# Reading a nanobody interface on a DUF2267 protein

The binder covers a patch near the C-terminal end of its target, where helices and neighbouring loops present a mixture of charged and hydrophobic side chains. The target is a DUF2267 domain-containing protein from Actinomycetes, possibly one domain of the full protein, and the binder is a nanobody (VHH). All structures and binding outcomes here come from computation, and none has been measured in the laboratory.

Target sequence: MKYDEFMTKVGGRADVSLETADALTAATLQTLAERISGGEATQLAKYLPEELRPHLTGAEELAQRFDSQAFVRRVAERAGTEPERAATGIRAVFATLREETPREELKDVLTQLPKDYSSLVGAKP

Starting nanobody: QVQLVESGGGLVQAGGSLRLSCAASRSDFPILFMGWYRQAPGKQRELVADIASSGRTTYADSVKGRFTIARDNAKNTAYLQMNSLKPEDTAVYYCNAVLDTFLLEELWGQGTQVTVSS

Here is the predicted structure of the unmutated complex.
Amino acid sequence: MKYDEFMTKVGGRADVSLETADALTAATLQTLAERISGGEATQLAKYLPEELRPHLTGAEELAQRFDSQAFVRRVAERAGTEPERAATGIRAVFATLREETPREELKDVLTQLPKDYSSLVGAKP
Amino acid sequence: QVQLVESGGGLVQAGGSLRLSCAASRSDFPILFMGWYRQAPGKQRELVADIASSGRTTYADSVKGRFTIARDNAKNTAYLQMNSLKPEDTAVYYCNAVLDTFLLEELWGQGTQVTVSS
């Protein structure tokens, strides 16, 4: 998927401008890079548009442990936005990632996240 | 419970065609992936074709150019058009679906026999 197509999908899903979609995407990917192992972040980056890959490949090798509320707060701070918009943006980014990521790689990423992340990274139960 | 309803299959001569269908009976969740795996006697189950809700497809090398997978998201149904069938394609074909949930729950069909005679 090309960068412009990715941003159009995120922007449409989050009902935000392309500029805001880019900021939310960058913040989400950077925060994800902190939460999952560097190995998984590197593998996931292969399925992103080239312009977005640096957000994942600059991560530390060891994952940090934090819950979904902390994830939302970190994204909100990085993107300069309210937590509710950050949560909506996170859901939009993950929805777009799920479409583009092969099933085995997606499974590898999701197994590193605790169950409280379910509302951010999957369909509502 | 979500169930996969399979149809199609049967006996066909080499060079012939078959079309498989797989419909989810109902789902409280979107279906992220649908596809077919096949298993010949004495062999491991292998991926044949897979299609994401986005329309992105993946094919085993052995079927590229001969098989086409498609899906109708409104009906939660996938179709596998199998052309230029060979005796090597003889197997039980299993529909597979992955729910768009955090656990990526998988569903499997009962299997459909496809037999290609020379």

Residues are numbered sequentially along each chain, without an antibody numbering scheme. Each candidate makes one substitution in the incumbent, the best design so far.

## Candidate 1: F33Y

What does F33Y, in CDR1, do to the predicted binding of the nanobody?

Result: It greatly impairs binding. F33 rests against the target's R103, while the tyrosine variant has no reliable modelled position on the target. The added hydroxyl may be hard to accommodate in this particular design, but the contacts do not show why. The starting design remains the incumbent.

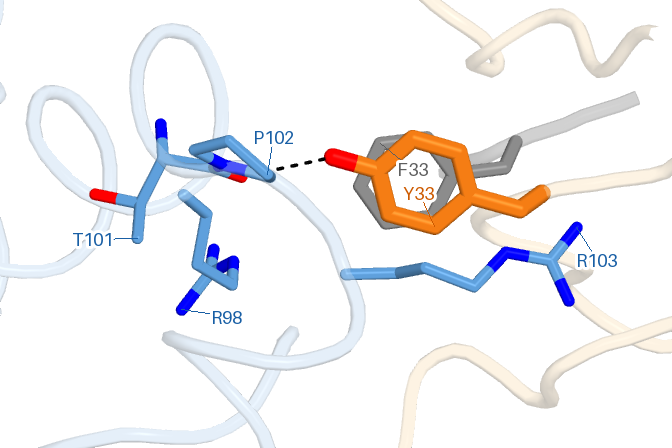
F33Y near target R98, T101, P102 and R103, with the old side chain gray, the new one orange and target residues blue. Only one of the repeated predictions is pictured each time, with dashes for its possible hydrogen bonds; some don't hold up in repeat predictions, and the text doesn't count them.

## Candidate 2: A52S

What verdict does A52S, in CDR2, earn for predicted binding?

Result: Neutral; binding is essentially flat. A52 only grazes the target's E99, and serine adds a hydrogen bond to that residue's backbone. The bond may do little more than replace one with water. Alanine stays.

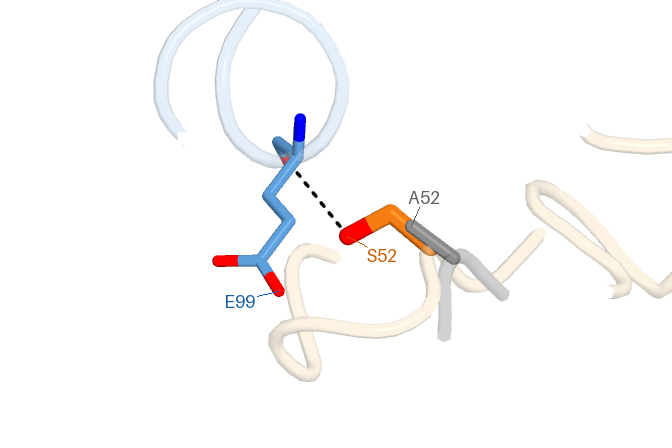
A52S beside target E99.

## Candidate 3: N96L

How does N96L, in CDR3, affect the computed favourability of binding?

Result: It goes down. N96 hydrogen-bonds to the target's R103, which also engages the binder's Y37 and D50. Leucine cannot make that bond, and the modelled complex becomes uncertain. The arginine probably needs a polar partner here, and N96 is kept.

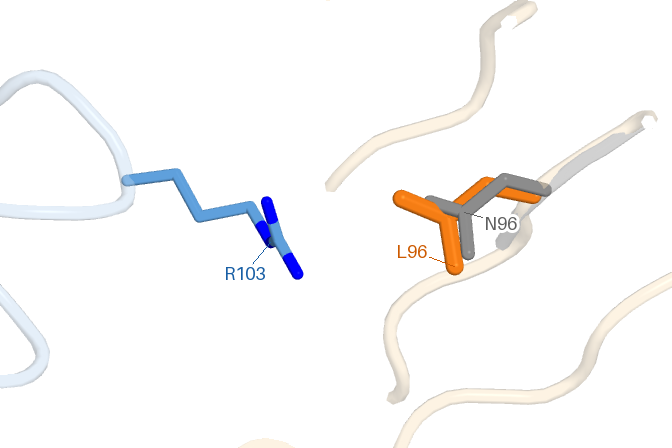
N96L beside target R103.

## Candidate 4: L104E

Which is expected to bind more tightly, the CDR3 variant L104E or the incumbent?

Result: The incumbent, by a wide margin. L104 lies against the target's L106, K107 and L110, whereas the glutamate variant finds no dependable placement. Despite the nearby lysine, putting a charge against two leucines is probably too costly. The substitution is dropped.

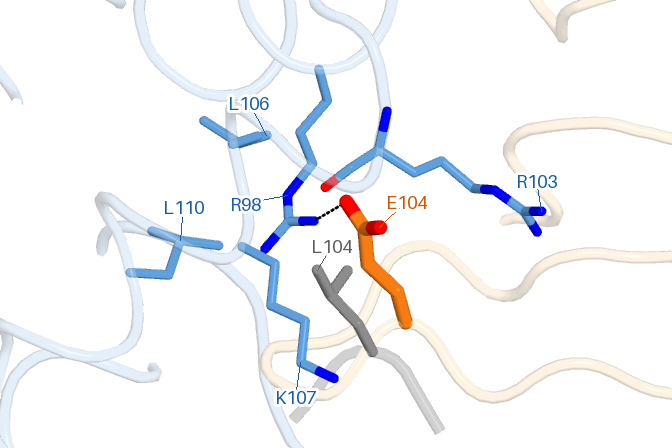
L104E with target R98, R103, L106, K107 and L110.

## Candidate 5: T101L

Is the target predicted to be bound less tightly after T101L, in CDR3?

Result: No, more tightly. The binder's T101 only brushes the target's A123, but leucine settles against R103, L106, K107 and L110. Its hydrocarbon side chain plausibly suits both the leucines and the nonpolar stems of the charged residues.

The interface shifts around it. The binder's L32 gains contact with A123, V98 meets R103, and R56 hydrogen-bonds to the E100 backbone. Meanwhile, its D100 loses a salt bridge to R98, and L104 leaves L106 and L110, so L101 appears to take over that patch. This candidate becomes the incumbent.

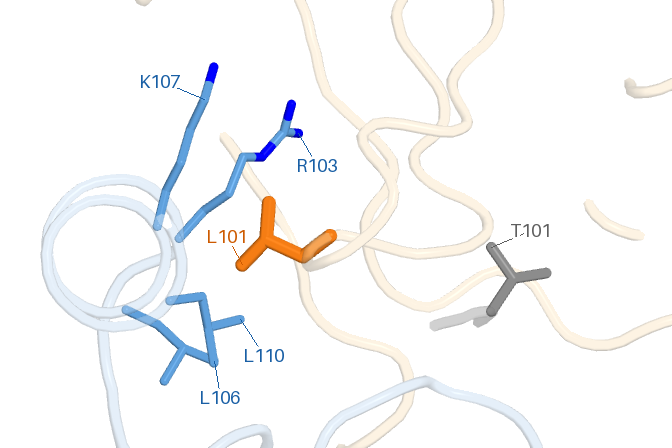
T101L with target R103, L106, K107 and L110, the old binder laid onto the new pose.

## Candidate 6: R56K

What does R56K, in CDR2, do to modelled binding?

Result: It leaves binding about the same. R56 touches the target's E100 and P102 and hydrogen-bonds to the E100 backbone. Lysine gives up that bond and the proline contact, but stays against E100 and forms a salt bridge with it. Either long, positive side chain seems to serve, and arginine is retained.

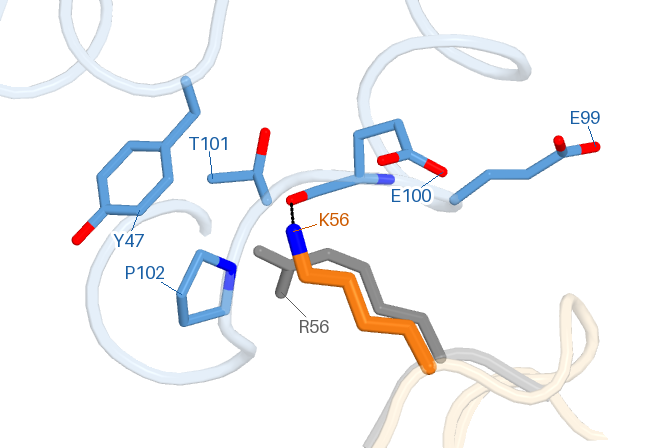
R56K near target Y47, E99, E100, T101 and P102.

## Candidate 7: S54N

How should S54N, in CDR2, be judged for predicted binding?

Result: Neutral; binding hardly moves. Like serine, asparagine sits against the target's E99, and it adds a hydrogen bond to E100. The binder's D100 also picks up contact with G122. These additions bring no clear benefit, so the incumbent stands.

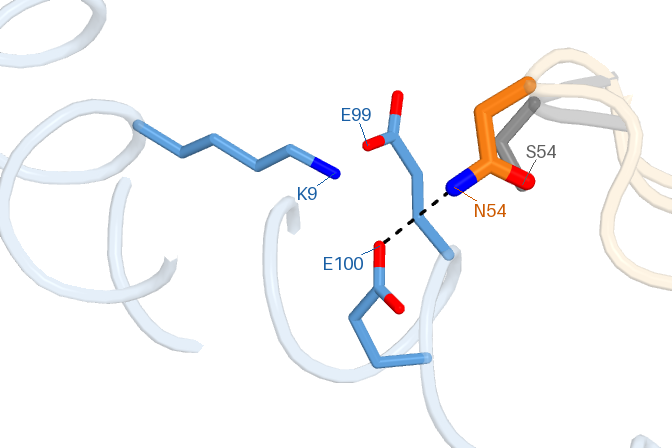
S54N near target K9, E99 and E100.

## Candidate 8: L101K

What happens to the computed favourability of binding with L101K, in CDR3?

Result: It falls. L101 nestles among the target's R103, L106, K107 and L110, and with lysine no convincing arrangement emerges. A positive charge probably suits neither the hydrophobic leucines nor their positive neighbours. Leucine stays.

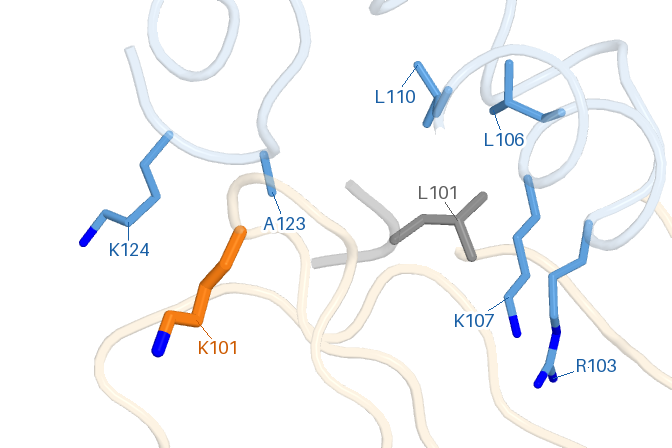
L101K laid onto the earlier design's pose, with target R103, L106, K107, L110, A123 and K124.

## Candidate 9: L101Q

Between L101Q and the incumbent, which has the tighter predicted binding?

Result: The incumbent, by far. Glutamine replaces the leucine that covers the target's L106 and L110, and the binder's placement is again unresolved. Since glutamine is uncharged, repulsion cannot be the whole story at this position; the site seems to favour a hydrophobic side chain. The contacts do not explain why glutamine fares worse than lysine. L101 is kept.

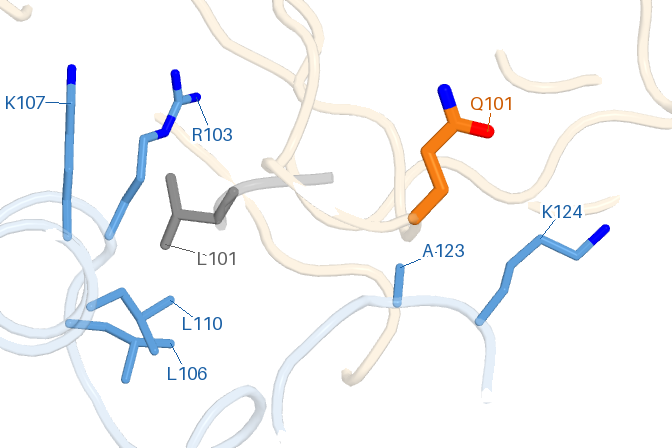
L101Q laid onto the earlier design's pose, with target R103, L106, K107, L110, A123 and K124.

## Candidate 10: L32Y

Should we expect the target to be held less tightly after L32Y, in CDR1?

Result: Yes, less tightly. L32 leans on the target's A123, while the tyrosine variant yields no trustworthy model of the complex. A larger, rigid ring may not fit where leucine does, though that is only an inference. The incumbent is unchanged.

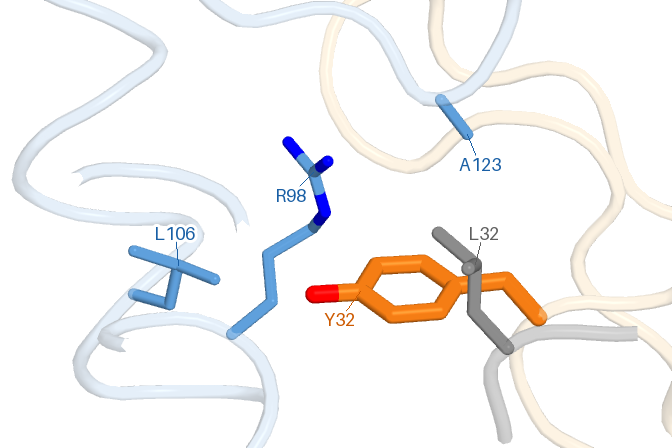
L32Y near target R98, L106 and A123.

## Candidate 11: S54G

What effect does S54G, in CDR2, have on predicted binding?

Result: It greatly enhances binding. Serine rests against the target's E99, whereas glycine forms a hydrogen bond with it, backbone to backbone. Elsewhere, the binder's F33 gains contact with P102 and L106, and D50 now fits against R103.

Serine and asparagine perform alike here, so having no side chain may be what matters: glycine could let the loop approach more closely or bend more freely. This candidate becomes the incumbent, carrying T101L and S54G.

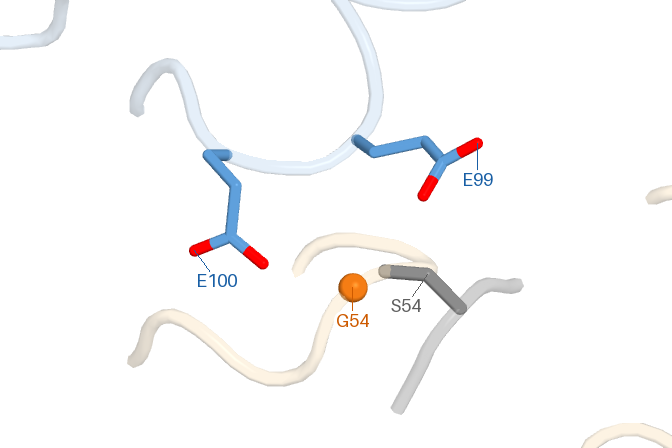
S54G beside target E99 and E100.

## Candidate 12: S53G

What is the verdict on S53G, also in CDR2, for modelled binding?

Result: Unfavourable; binding goes down. S53 only skims the target's R98 and E99, and glycine keeps no lasting contact. The binder's R56 gains contact with the target's T101, but F33 loses P102 and L106. Serine may help hold the loop's shape, which a second consecutive glycine could loosen. S53 stays.

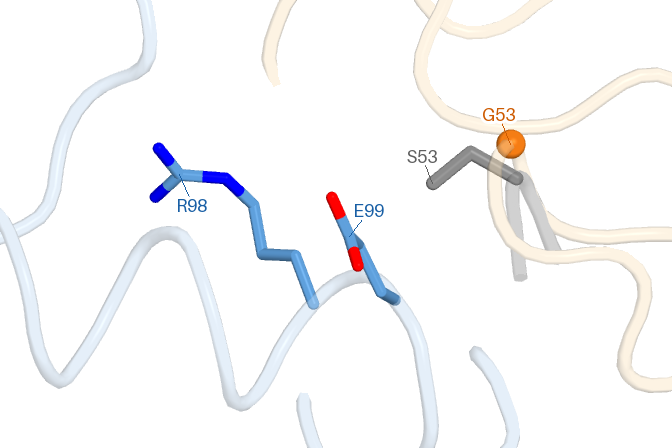
S53G near target R98 and E99.

## Candidate 13: D50E

How does the computed favourability of binding respond to D50E, in CDR2?

Result: It drops sharply. Both aspartate and glutamate lie against the target's R103 and form a salt bridge with it, so the contacts do not explain the difference. Glutamate's extra methylene might strain the arrangement around the arginine. D50 is retained.

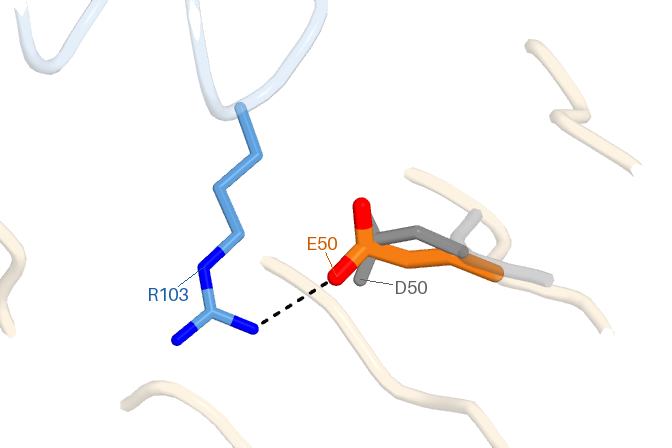
D50E beside target R103.

## Candidate 14: F33Y

Which is predicted to bind more tightly, the present incumbent or its F33Y variant?

Result: The F33Y variant. F33 now touches the target's P102, R103 and L106. Tyrosine gives up L106, keeps the other two, and adds hydrogen bonds to the backbone of R98 and T101.

The same substitution is strongly unfavourable in candidate 1, which lacks T101L and S54G. Those changes may position the ring so that its hydroxyl finds partners, although no variant shows whether one or both are needed. This candidate becomes the incumbent.

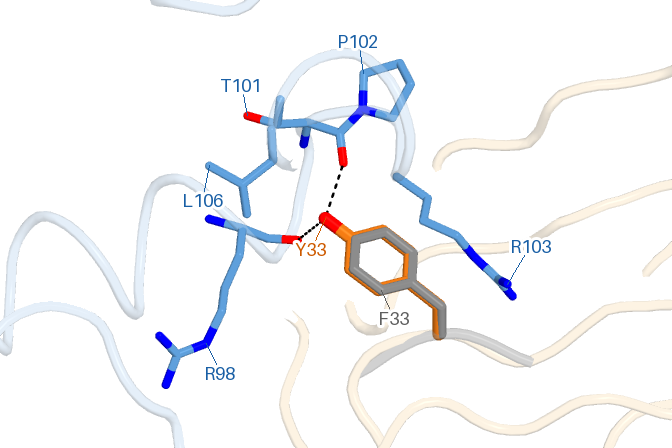
F33Y with target R98, T101, P102, R103 and L106.

## Candidate 15: Y33H

Does Y33H, in CDR1, leave the target less tightly bound in the prediction?

Result: Yes, much less tightly. Histidine keeps contact with the target's R103, but loses P102 and tyrosine's hydrogen bonds to the R98 and T101 backbone. The binder's D50 also sits less snugly against R103, and L101 loses K107 and L110. The smaller ring probably cannot span the site. Tyrosine stays.

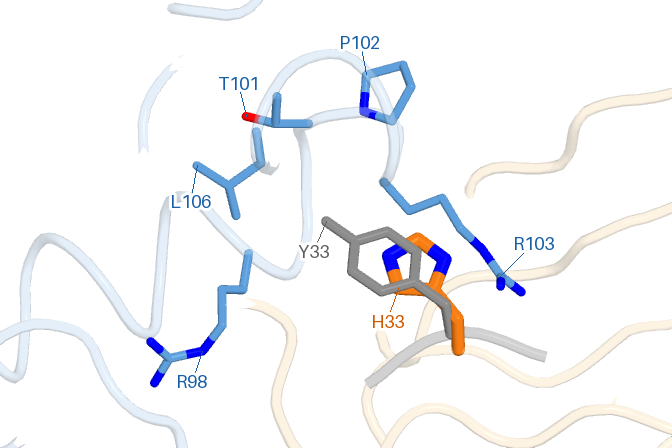
Y33H with target R98, T101, P102, R103 and L106.

## Candidate 16: Y33D

What does Y33D do to the nanobody's expected binding?

Result: It severely impairs binding. Tyrosine's hydrogen bonds and packing give way to glancing contact with the target's R98 and R103. The binder's M34 backbone gains a hydrogen bond to R103 and L104 meets K107, but F29 loses K124 and P125, and L32 loses R98. A negative charge near arginines seems a poor replacement for the ring's size and reach. Y33 is kept.

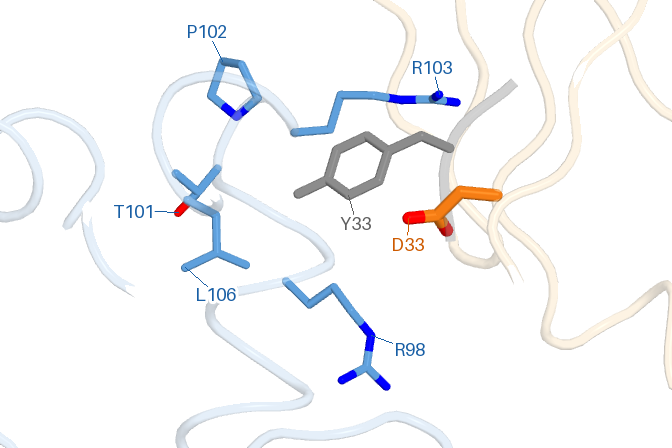
Y33D with target R98, T101, P102, R103 and L106.

## What does this target want from a binder?

The best design is candidate 14, which carries F33Y, S54G and T101L. It is predicted to bind far better than the starting nanobody, and its interface is modelled with confidence.

Final nanobody: QVQLVESGGGLVQAGGSLRLSCAASRSDFPILYMGWYRQAPGKQRELVADIASGGRTTYADSVKGRFTIARDNAKNTAYLQMNSLKPEDTAVYYCNAVLDLFLLEELWGQGTQVTVSS

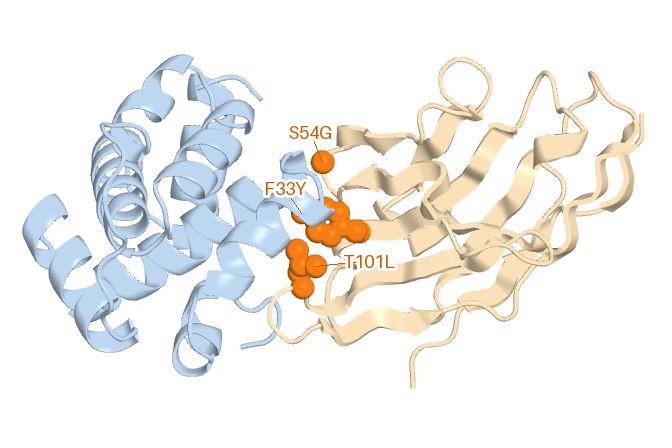
The final complex, with the target pale blue, the binder pale orange and the side chains that differ from the start as orange spheres.

The predictions favour a close-fitting collar around the target's R103. The binder supplies a salt bridge from D50, hydrogen bonds from N96 and framework residue Y37, and packing from Y33, V98 and L101. Position 33 does best with tyrosine, whose hydroxyl can reach the target's backbone, but that advantage appears only with L101 and G54 in place.

Against the target's L106 and L110, the predictions favour leucine at binder position 101. The binder's F102 extends this coverage from L110 to L113, Y117, V121 and their neighbours. Along the target's tail, the binder's F29, L32 and D100 make contact and E105 pairs with K124; of these, only L32 is tested.

Beside the target's E99 and E100, the preferred CDR2 has glycine at 54, serine at 53 and either arginine or lysine at 56. Extra side-chain hydrogen bonds from 52 or 54 bring no clear predicted gain.

The predictions argue against polar or charged side chains on the leucine patch, tyrosine at 32, histidine or aspartate at 33, and glycine at 53. Around the target's R103, they disfavour both replacing the polar N96 with leucine and lengthening D50 to glutamate, even though its charge is preserved.